Design review of a minibinder for tRNA pseudouridine synthase A

A phenylalanine on a target loop offers a hydrophobic foothold in a site otherwise rich in arginine and lysine. The target is tRNA pseudouridine synthase A from Caulobacter vibrioides, and the binder has 71 residues in three helices. All structures and binding effects here are computed, and nothing has been measured.

Target sequence: MPRYRLLVEYDGRPYAGFQAQATLPSVQGAIEAAVKAFCGQEVRIAAAGRTDTGVHATGQVVHVDLDKDWPAQTVFNALNAHLTREAVSILSAEVAEEGWHARFSANERRYLYRILNRRAPPALDKGRVWHMKKDLDHEAMHAAAQHLIGLHDFTTFRDMHCQSKSPVKTLDVARVRRVGEEIHLDFEARSFLHRQVRSMTGTLVEVGAGRWTVDDVKAALEARDRRECGPVAPADGLYLVGVGYGD

Starting binder: MTLIEKLKEELDKIVEEYEKNGEELEDFLDALFDAFVTIVDVNPLSKEEEKELHKAFMKYVKDAEEYYENN

Predicted structure:
Amino acid sequence: MPRYRLLVEYDGRPYAGFQAQATLPSVQGAIEAAVKAFCGQEVRIAAAGRTDTGVHATGQVVHVDLDKDWPAQTVFNALNAHLTREAVSILSAEVAEEGWHARFSANERRYLYRILNRRAPPALDKGRVWHMKKDLDHEAMHAAAQHLIGLHDFTTFRDMHCQSKSPVKTLDVARVRRVGEEIHLDFEARSFLHRQVRSMTGTLVEVGAGRWTVDDVKAALEARDRRECGPVAPADGLYLVGVGYGD
Amino acid sequence: MTLIEKLKEELDKIVEEYEKNGEELEDFLDALFDAFVTIVDVNPLSKEEEKELHKAFMKYVKDAEEYYENN
């Protein structure tokens, strides 16, 4: 059964997350319905990252196993033809190498968080940025983000209802930059805890707003207590931008 | 016993625990992947050692998926 690697873009706003739910729309459900419409096959796709409600992607990777050996171009065209009413687009399709798995072969996830830092609210990017009127100190945010890099117990930054066995992760990249009227946060790791990126972002914004010092982030990390985390950043600004497979 | 052999045994124990509990396939694979990532994050592995451990992990994923298809 040939496996297809799909690069996927989506606006998260119409969806209750990536993962299929019993009653609510999901990105997974939209893609699986497009496959059924294309070839009649009922499938379960796998994704490198299962993004929360309202979280976007420009570089999600999924796989689907199809009964027939379709040309990758056919899969690409057919799925997009059946996604025209969805906020989901297939950016590329290819036949995967034997043994490759979209989630379990991935050794890196890359996130971008977008803050619109200006007084005026967004018009074109409404629902796609976190709007912050207060001028934020991005240099202090970047300095604070350096405390998060490396191997740590990230208990402080995981969702209170997170069921993961271990809060220990290695964060490879944590970077804060100003880009015009926006502040961009980049995070890269092999894997993240549930809401970890949004929790770290919300905490770094406390630094940017002057409510926390740079060293308060280190103290919060070391507390290993979810209650020491800043407010969780909204889904609006979060993008899964890429997935790495070691090549 | 090499470090990599010890770490493969840790994966084996996790598989055995979850098989006893009768978990749904997706929940089982989530737990197994979380264990694999934790092992790789906390141990100083070479690229070759990481590839070897990943291969062992993927064998469990494949065996579990095949079991699910047959039952």

At the start, binder Leu29, Phe33, Phe57, Met58 and Val61 surround that phenylalanine, Phe104, while binder carboxylates pair with target Arg50, Arg103, Lys169 and Arg190. Each mutant is compared with the parent sequence, meaning the best design so far.

1. Changing binder aspartate 41 to leucine is computed to be strongly unfavorable. Asp41 forms a salt bridge with target Arg190, which leucine cannot replace, and the mutant has no reliable placement on the target. The lost charge is a likely cause.

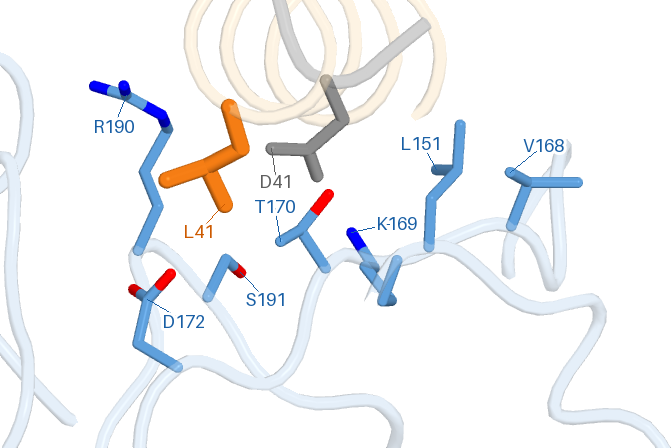
Aspartate 41 (gray) to leucine (orange), overlaid on the parent pose, with target Lys169, Thr170 and Arg190 in blue. In every panel, a dashed line is a polar contact in that particular model; the text goes by what most predictions agree on, which may be fewer bonds.

2. Glutamate 26 to serine, valine 42 to leucine and histidine 54 to phenylalanine together come out behind in the prediction. Ser26 gives up links to target Gln19 and Arg50, while Leu42 still meets target Val168. Phe54 rests against target Phe104 but cannot make histidine's hydrogen bond to its backbone. Binder Asp41 also loses its salt bridge, so several polar losses may contribute.

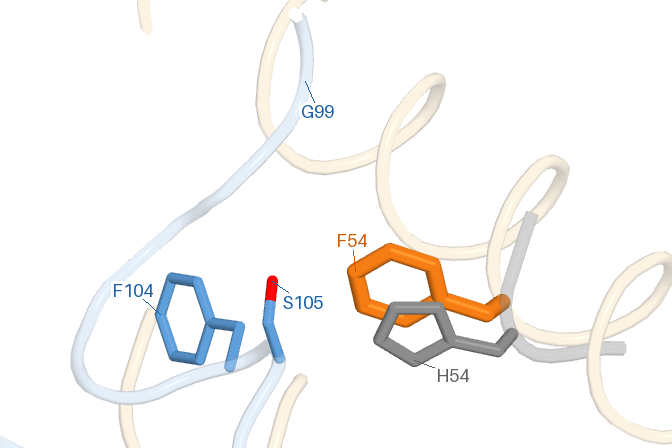
Histidine 54 to phenylalanine, with target Gly99, Phe104 and Ser105.

3. Aspartate 41 to glutamate comes out ahead in the prediction and enters the parent sequence. Glu41 keeps the bridge to target Arg190, lies against Lys169 and hydrogen-bonds to both the backbone and side chain of Thr170. One extra methylene apparently supplies useful reach, outweighing the loss of binder Asp34's bridge to target Lys169.

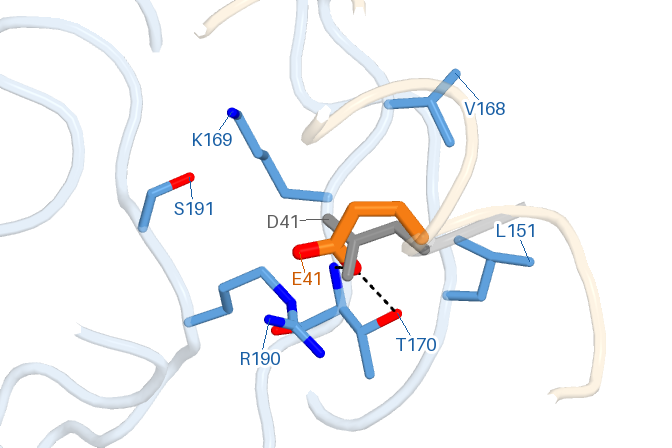
Aspartate 41 to glutamate, with target Lys169, Thr170 and Arg190.

4. The mutant combining aspartate 30 to asparagine, aspartate 34 to phenylalanine and histidine 54 to leucine falls far behind in the prediction. In the parent, Asp30 pairs with target Arg50 and Arg103, while Asp34 and His54 bond to the target backbone at Lys165 and Phe104. No dependable complex emerges, and the three effects cannot be separated.

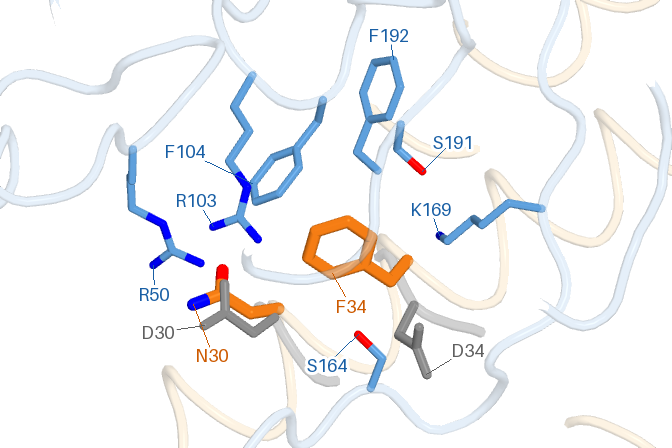
Aspartate 34 to phenylalanine and aspartate 30 to asparagine, overlaid on the parent pose near target Arg50, Arg103 and Lys169.

5. Glutamate 50 to aspartate, histidine 54 to tryptophan and phenylalanine 57 to methionine are computed to be very unfavorable together. Glu50 normally reaches target Arg190, and the other two contact target Phe104. The mutant's placement is uncertain, so a disturbed fit around that ring is only a possibility.

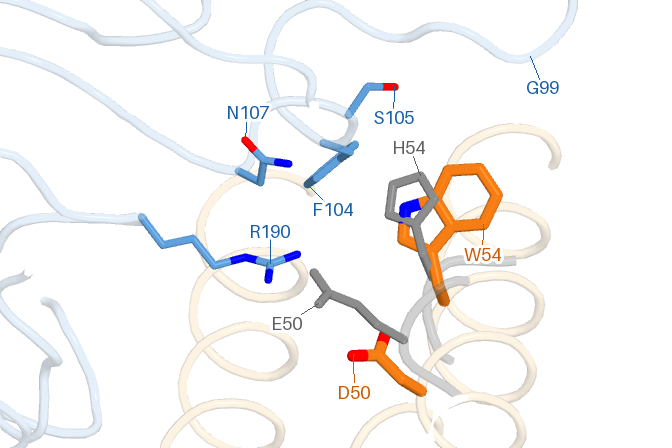
Histidine 54 to tryptophan and glutamate 50 to aspartate, with target Phe104, Ser105 and Arg190.

6. With glutamate 24 to proline, phenylalanine 33 to tyrosine and valine 61 to alanine, the mutant comes out far ahead in the prediction and becomes the parent sequence. Tyr33 stays on target Phe104, adds contact with Arg103 and Arg109, and hydrogen-bonds to Arg109 and the Ala106 backbone. Ala61 still touches target Phe104, and Pro24, at a previously unengaged loop position, grazes target Gln19. Nearby, binder Leu25 and Asp27 gain contacts while Glu26 loses salt bridges. The new hydroxyl is an attractive explanation, but it is not tested alone.

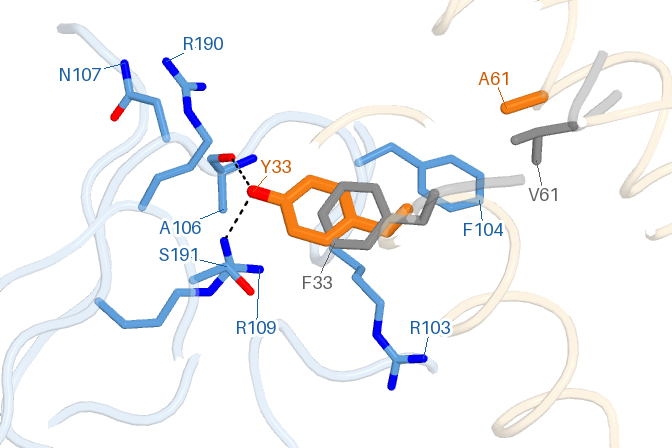
Phenylalanine 33 to tyrosine and valine 61 to alanine, with target Phe104, Ala106 and Arg109.

7. Glutamate 41 to glutamine is computed to be unfavorable. The amide keeps the bond to the backbone of target Thr170 but loses the one to its side chain, along with contact at Val168. Salt bridges also rearrange elsewhere. Because the two side chains are similar in size, the result suggests that charge matters here as well as reach.

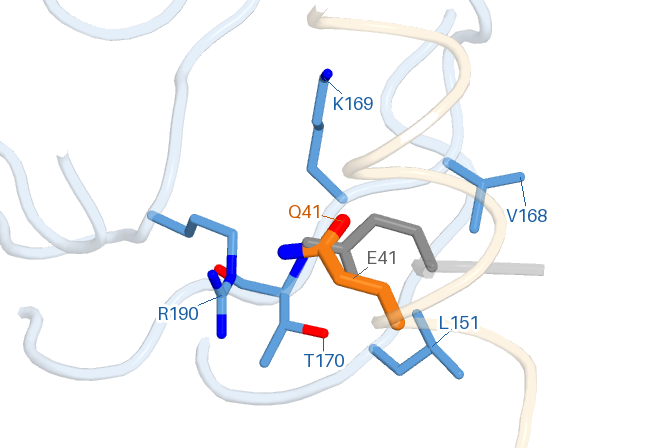
Glutamate 41 to glutamine, with target Val168, Lys169 and Thr170.

8. Glutamate 26 to lysine puts the mutant far behind in the prediction. Lys26 still touches target Gln19, but its backbone no longer bonds to target Arg103, and binder Leu25, Asp27 and Asp30 each lose a contact. Repulsion from the target's nearby arginines plausibly unsettles this end of helix 2.

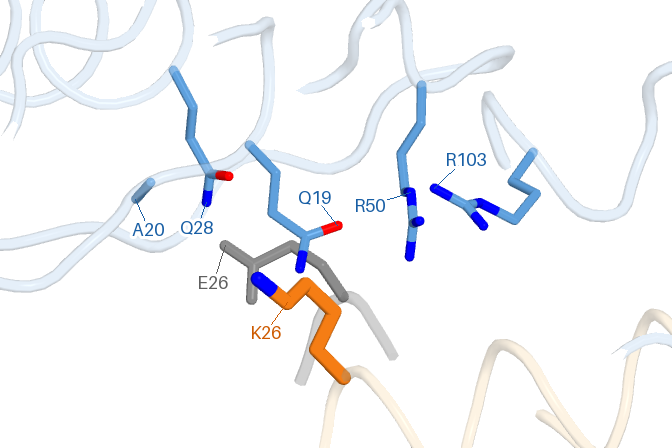
Glutamate 26 to lysine, with target Gln19, Arg50 and Arg103.

9. Lysine 8 to leucine comes out behind in the prediction. Neither side chain engages the target steadily from this helix 1 position. Binder Glu26 gains contact with target Arg50 and binder Asp27 loses its bond to target Gln19, but these distant shifts do not clearly explain the result.

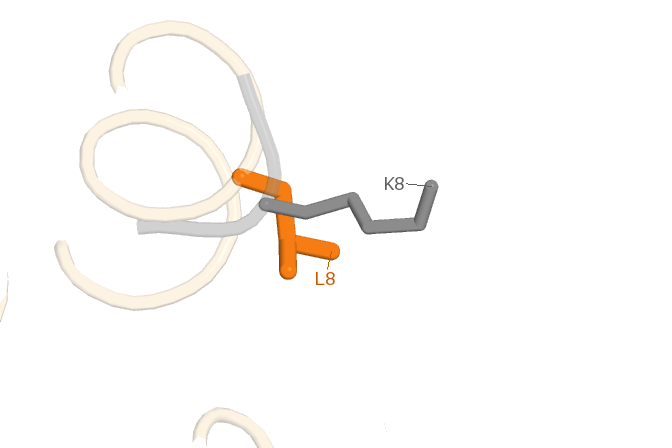
Lysine 8 to leucine, with no target residue near enough to draw.

10. Combining proline 24 to methionine, threonine 38 to tyrosine and glutamate 41 to tryptophan is computed to be highly unfavorable. The parent residues meet target Gln19, Ser166 and the Val168 to Thr170 strand, respectively, whereas the mutant cannot be positioned with confidence. Two bulky rings may fit poorly where smaller polar groups sit.

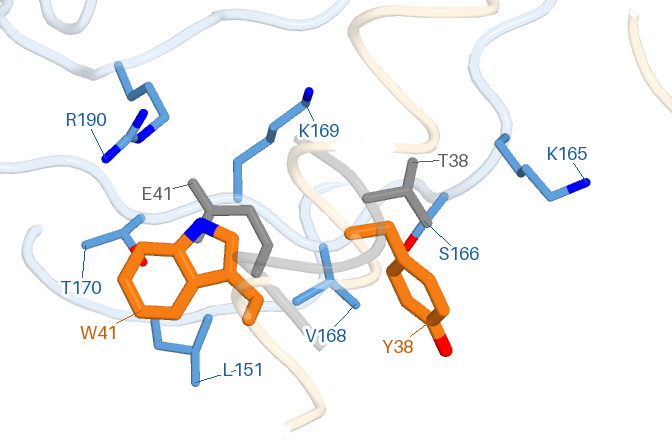
Glutamate 41 to tryptophan and threonine 38 to tyrosine, with target Ser166, Val168 and Thr170.

11. Leucine 25 to phenylalanine, leucine 29 to tyrosine and tyrosine 33 to proline come out far behind in the prediction. Position 25 lets go of target Arg44, and position 29 keeps target Phe104 but loses Arg103. Pro33 makes neither of tyrosine's hydrogen bonds and, lacking a backbone NH, may also distort helix 2.

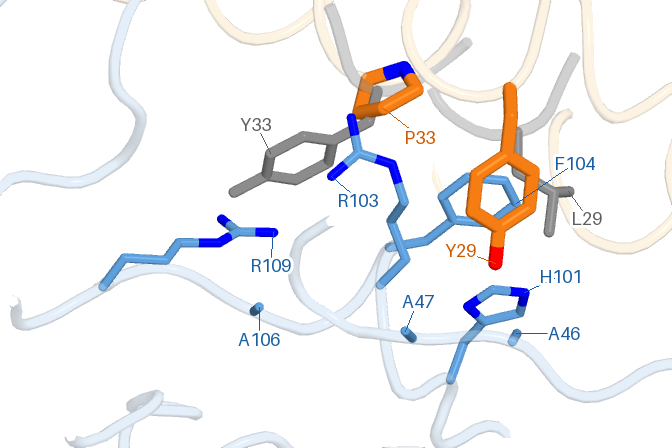
Tyrosine 33 to proline and leucine 29 to tyrosine, with target Arg103, Phe104 and Arg109.

12. Together, glutamate 26 to glutamine, aspartate 27 to methionine and glutamate 50 to aspartate are computed to be unfavorable. Gln26 adds a bond to the backbone of target Ile45, and Asp50 preserves the bridge to target Arg190. Met27, however, only brushes target Gln19 and Arg50, where aspartate makes a hydrogen bond and a salt bridge. Removing two acids beside this basic patch may cost more than the new contacts return.

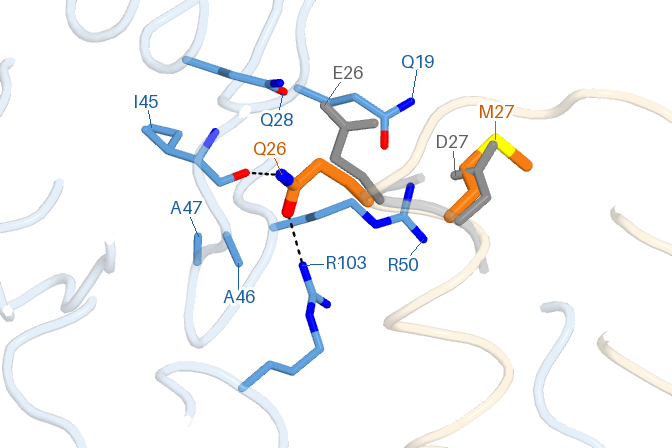
Glutamate 26 to glutamine and aspartate 27 to methionine, with target Gln19, Ile45, Arg50 and Arg103.

13. Alanine 31 to arginine, lysine 62 to methionine and glutamate 66 to lysine come out ahead in the prediction, and all three join the parent sequence. None of the old residues has a stable target contact. Met62 now lies against target Gly99 and His101, Arg31 skims target Gln163, and Lys66 remains unengaged. Binder Glu26, Asp34 and Glu41 regain bridges to target Arg44, Lys169 and Arg190, respectively, although a few other contacts lapse. The gain could reflect methionine's packing, the restored bridges or both.

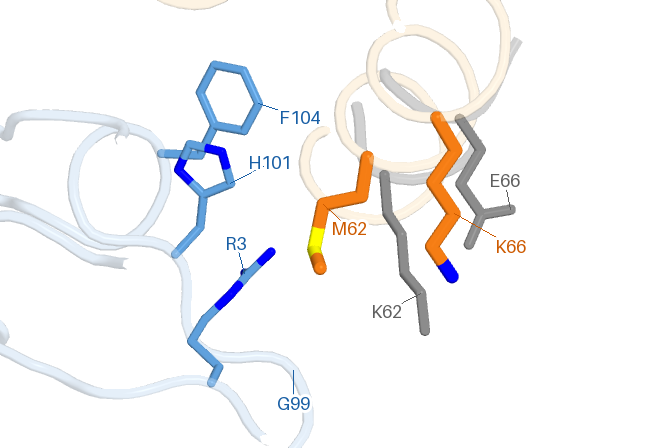
Lysine 62 to methionine and glutamate 66 to lysine, with target Arg3, Gly99 and His101.

14. The mutant carrying tyrosine 33 to phenylalanine, glutamate 41 to isoleucine and asparagine 43 to lysine is computed to be strongly unfavorable. Phe33 retains only target Phe104. Ile41 fits against target Leu151 and Val168 through Thr170, but without glutamate's hydrogen bonds or salt bridge. Loop position 43 has no lasting contact either way. Nonpolar packing appears to be a poor substitute for the lost bonds.

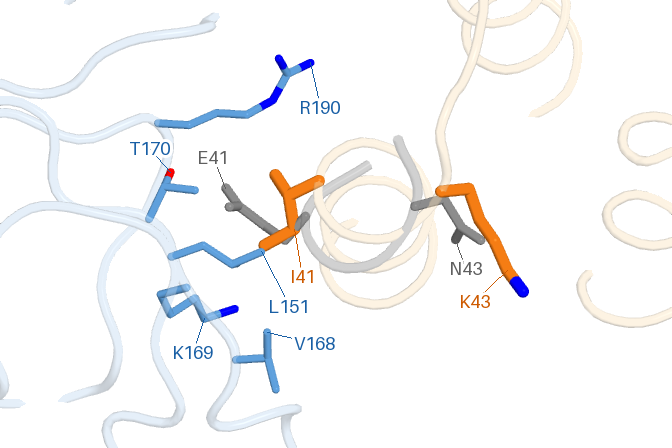
Glutamate 41 to isoleucine and asparagine 43 to lysine, with target Leu151, Thr170 and Arg190.

15. Tyrosine 33 to phenylalanine, aspartate 34 to asparagine and glutamate 50 to leucine leave the mutant behind in the prediction. Phe33 touches target Phe104 and Arg109 without hydrogen bonding. Asn34 trades polar links to target Ser164, Lys165 and Lys169 for simple contact with Lys165. Leu50 only grazes target Arg190, which loses its bridges to both binder positions 41 and 50. Any of these losses could contribute.

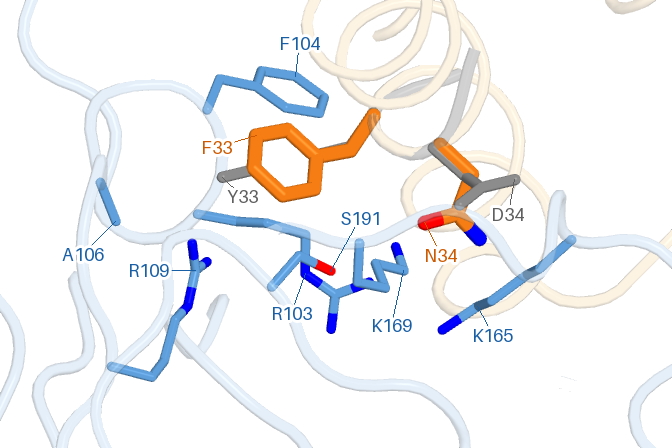
Tyrosine 33 to phenylalanine and aspartate 34 to asparagine, with target Phe104, Arg109, Lys165 and Lys169.

The best design is mutant 13, which also carries the changes from mutants 3 and 6. It comes out far ahead of the start in the prediction, with a confidently modelled interface.

Final binder: MTLIEKLKEELDKIVEEYEKNGEPLEDFLDRLYDAFVTIVEVNPLSKEEEKELHKAFMKYAMDAEKYYENN

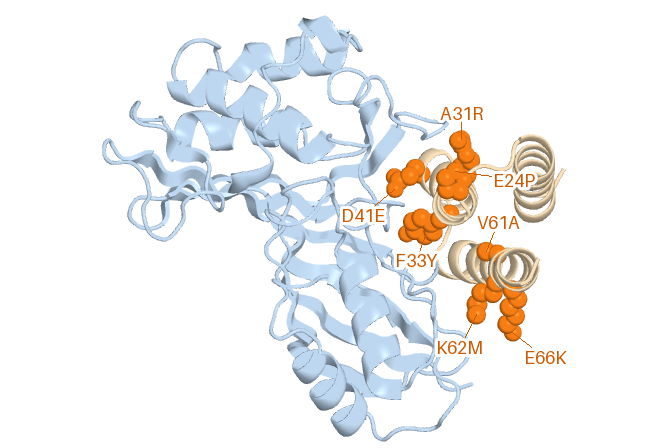
The final complex, with the target pale blue, the binder pale orange and side chains that differ from the start as orange spheres.

The predictions favor a hydrophobic cradle for target Phe104, built here from binder Leu29, Tyr33, Phe57, Met58 and Ala61, with Met62 alongside. Side chains that both pack and hydrogen-bond, tyrosine at 33 and histidine at 54, appear to suit its rim, although the evidence for them and for Met62 comes only from combined changes.

Around the cradle, the predictions favor acids. Glutamate at binder position 41 is the best supported, beating both aspartate and glutamine as it reaches target Thr170 beside Arg190. Binder Glu26, Asp27 and Asp30 face the target's Arg44, Arg50 and Arg103 patch, while binder Asp34 and Glu50 pair with target Lys169 and Arg190. For predicted binding, avoid lysine at 26, hydrophobic residues at 41 and, for unclear reasons, leucine at 8. The combined mutants also argue against proline at 33 and against removing several polar contacts at once.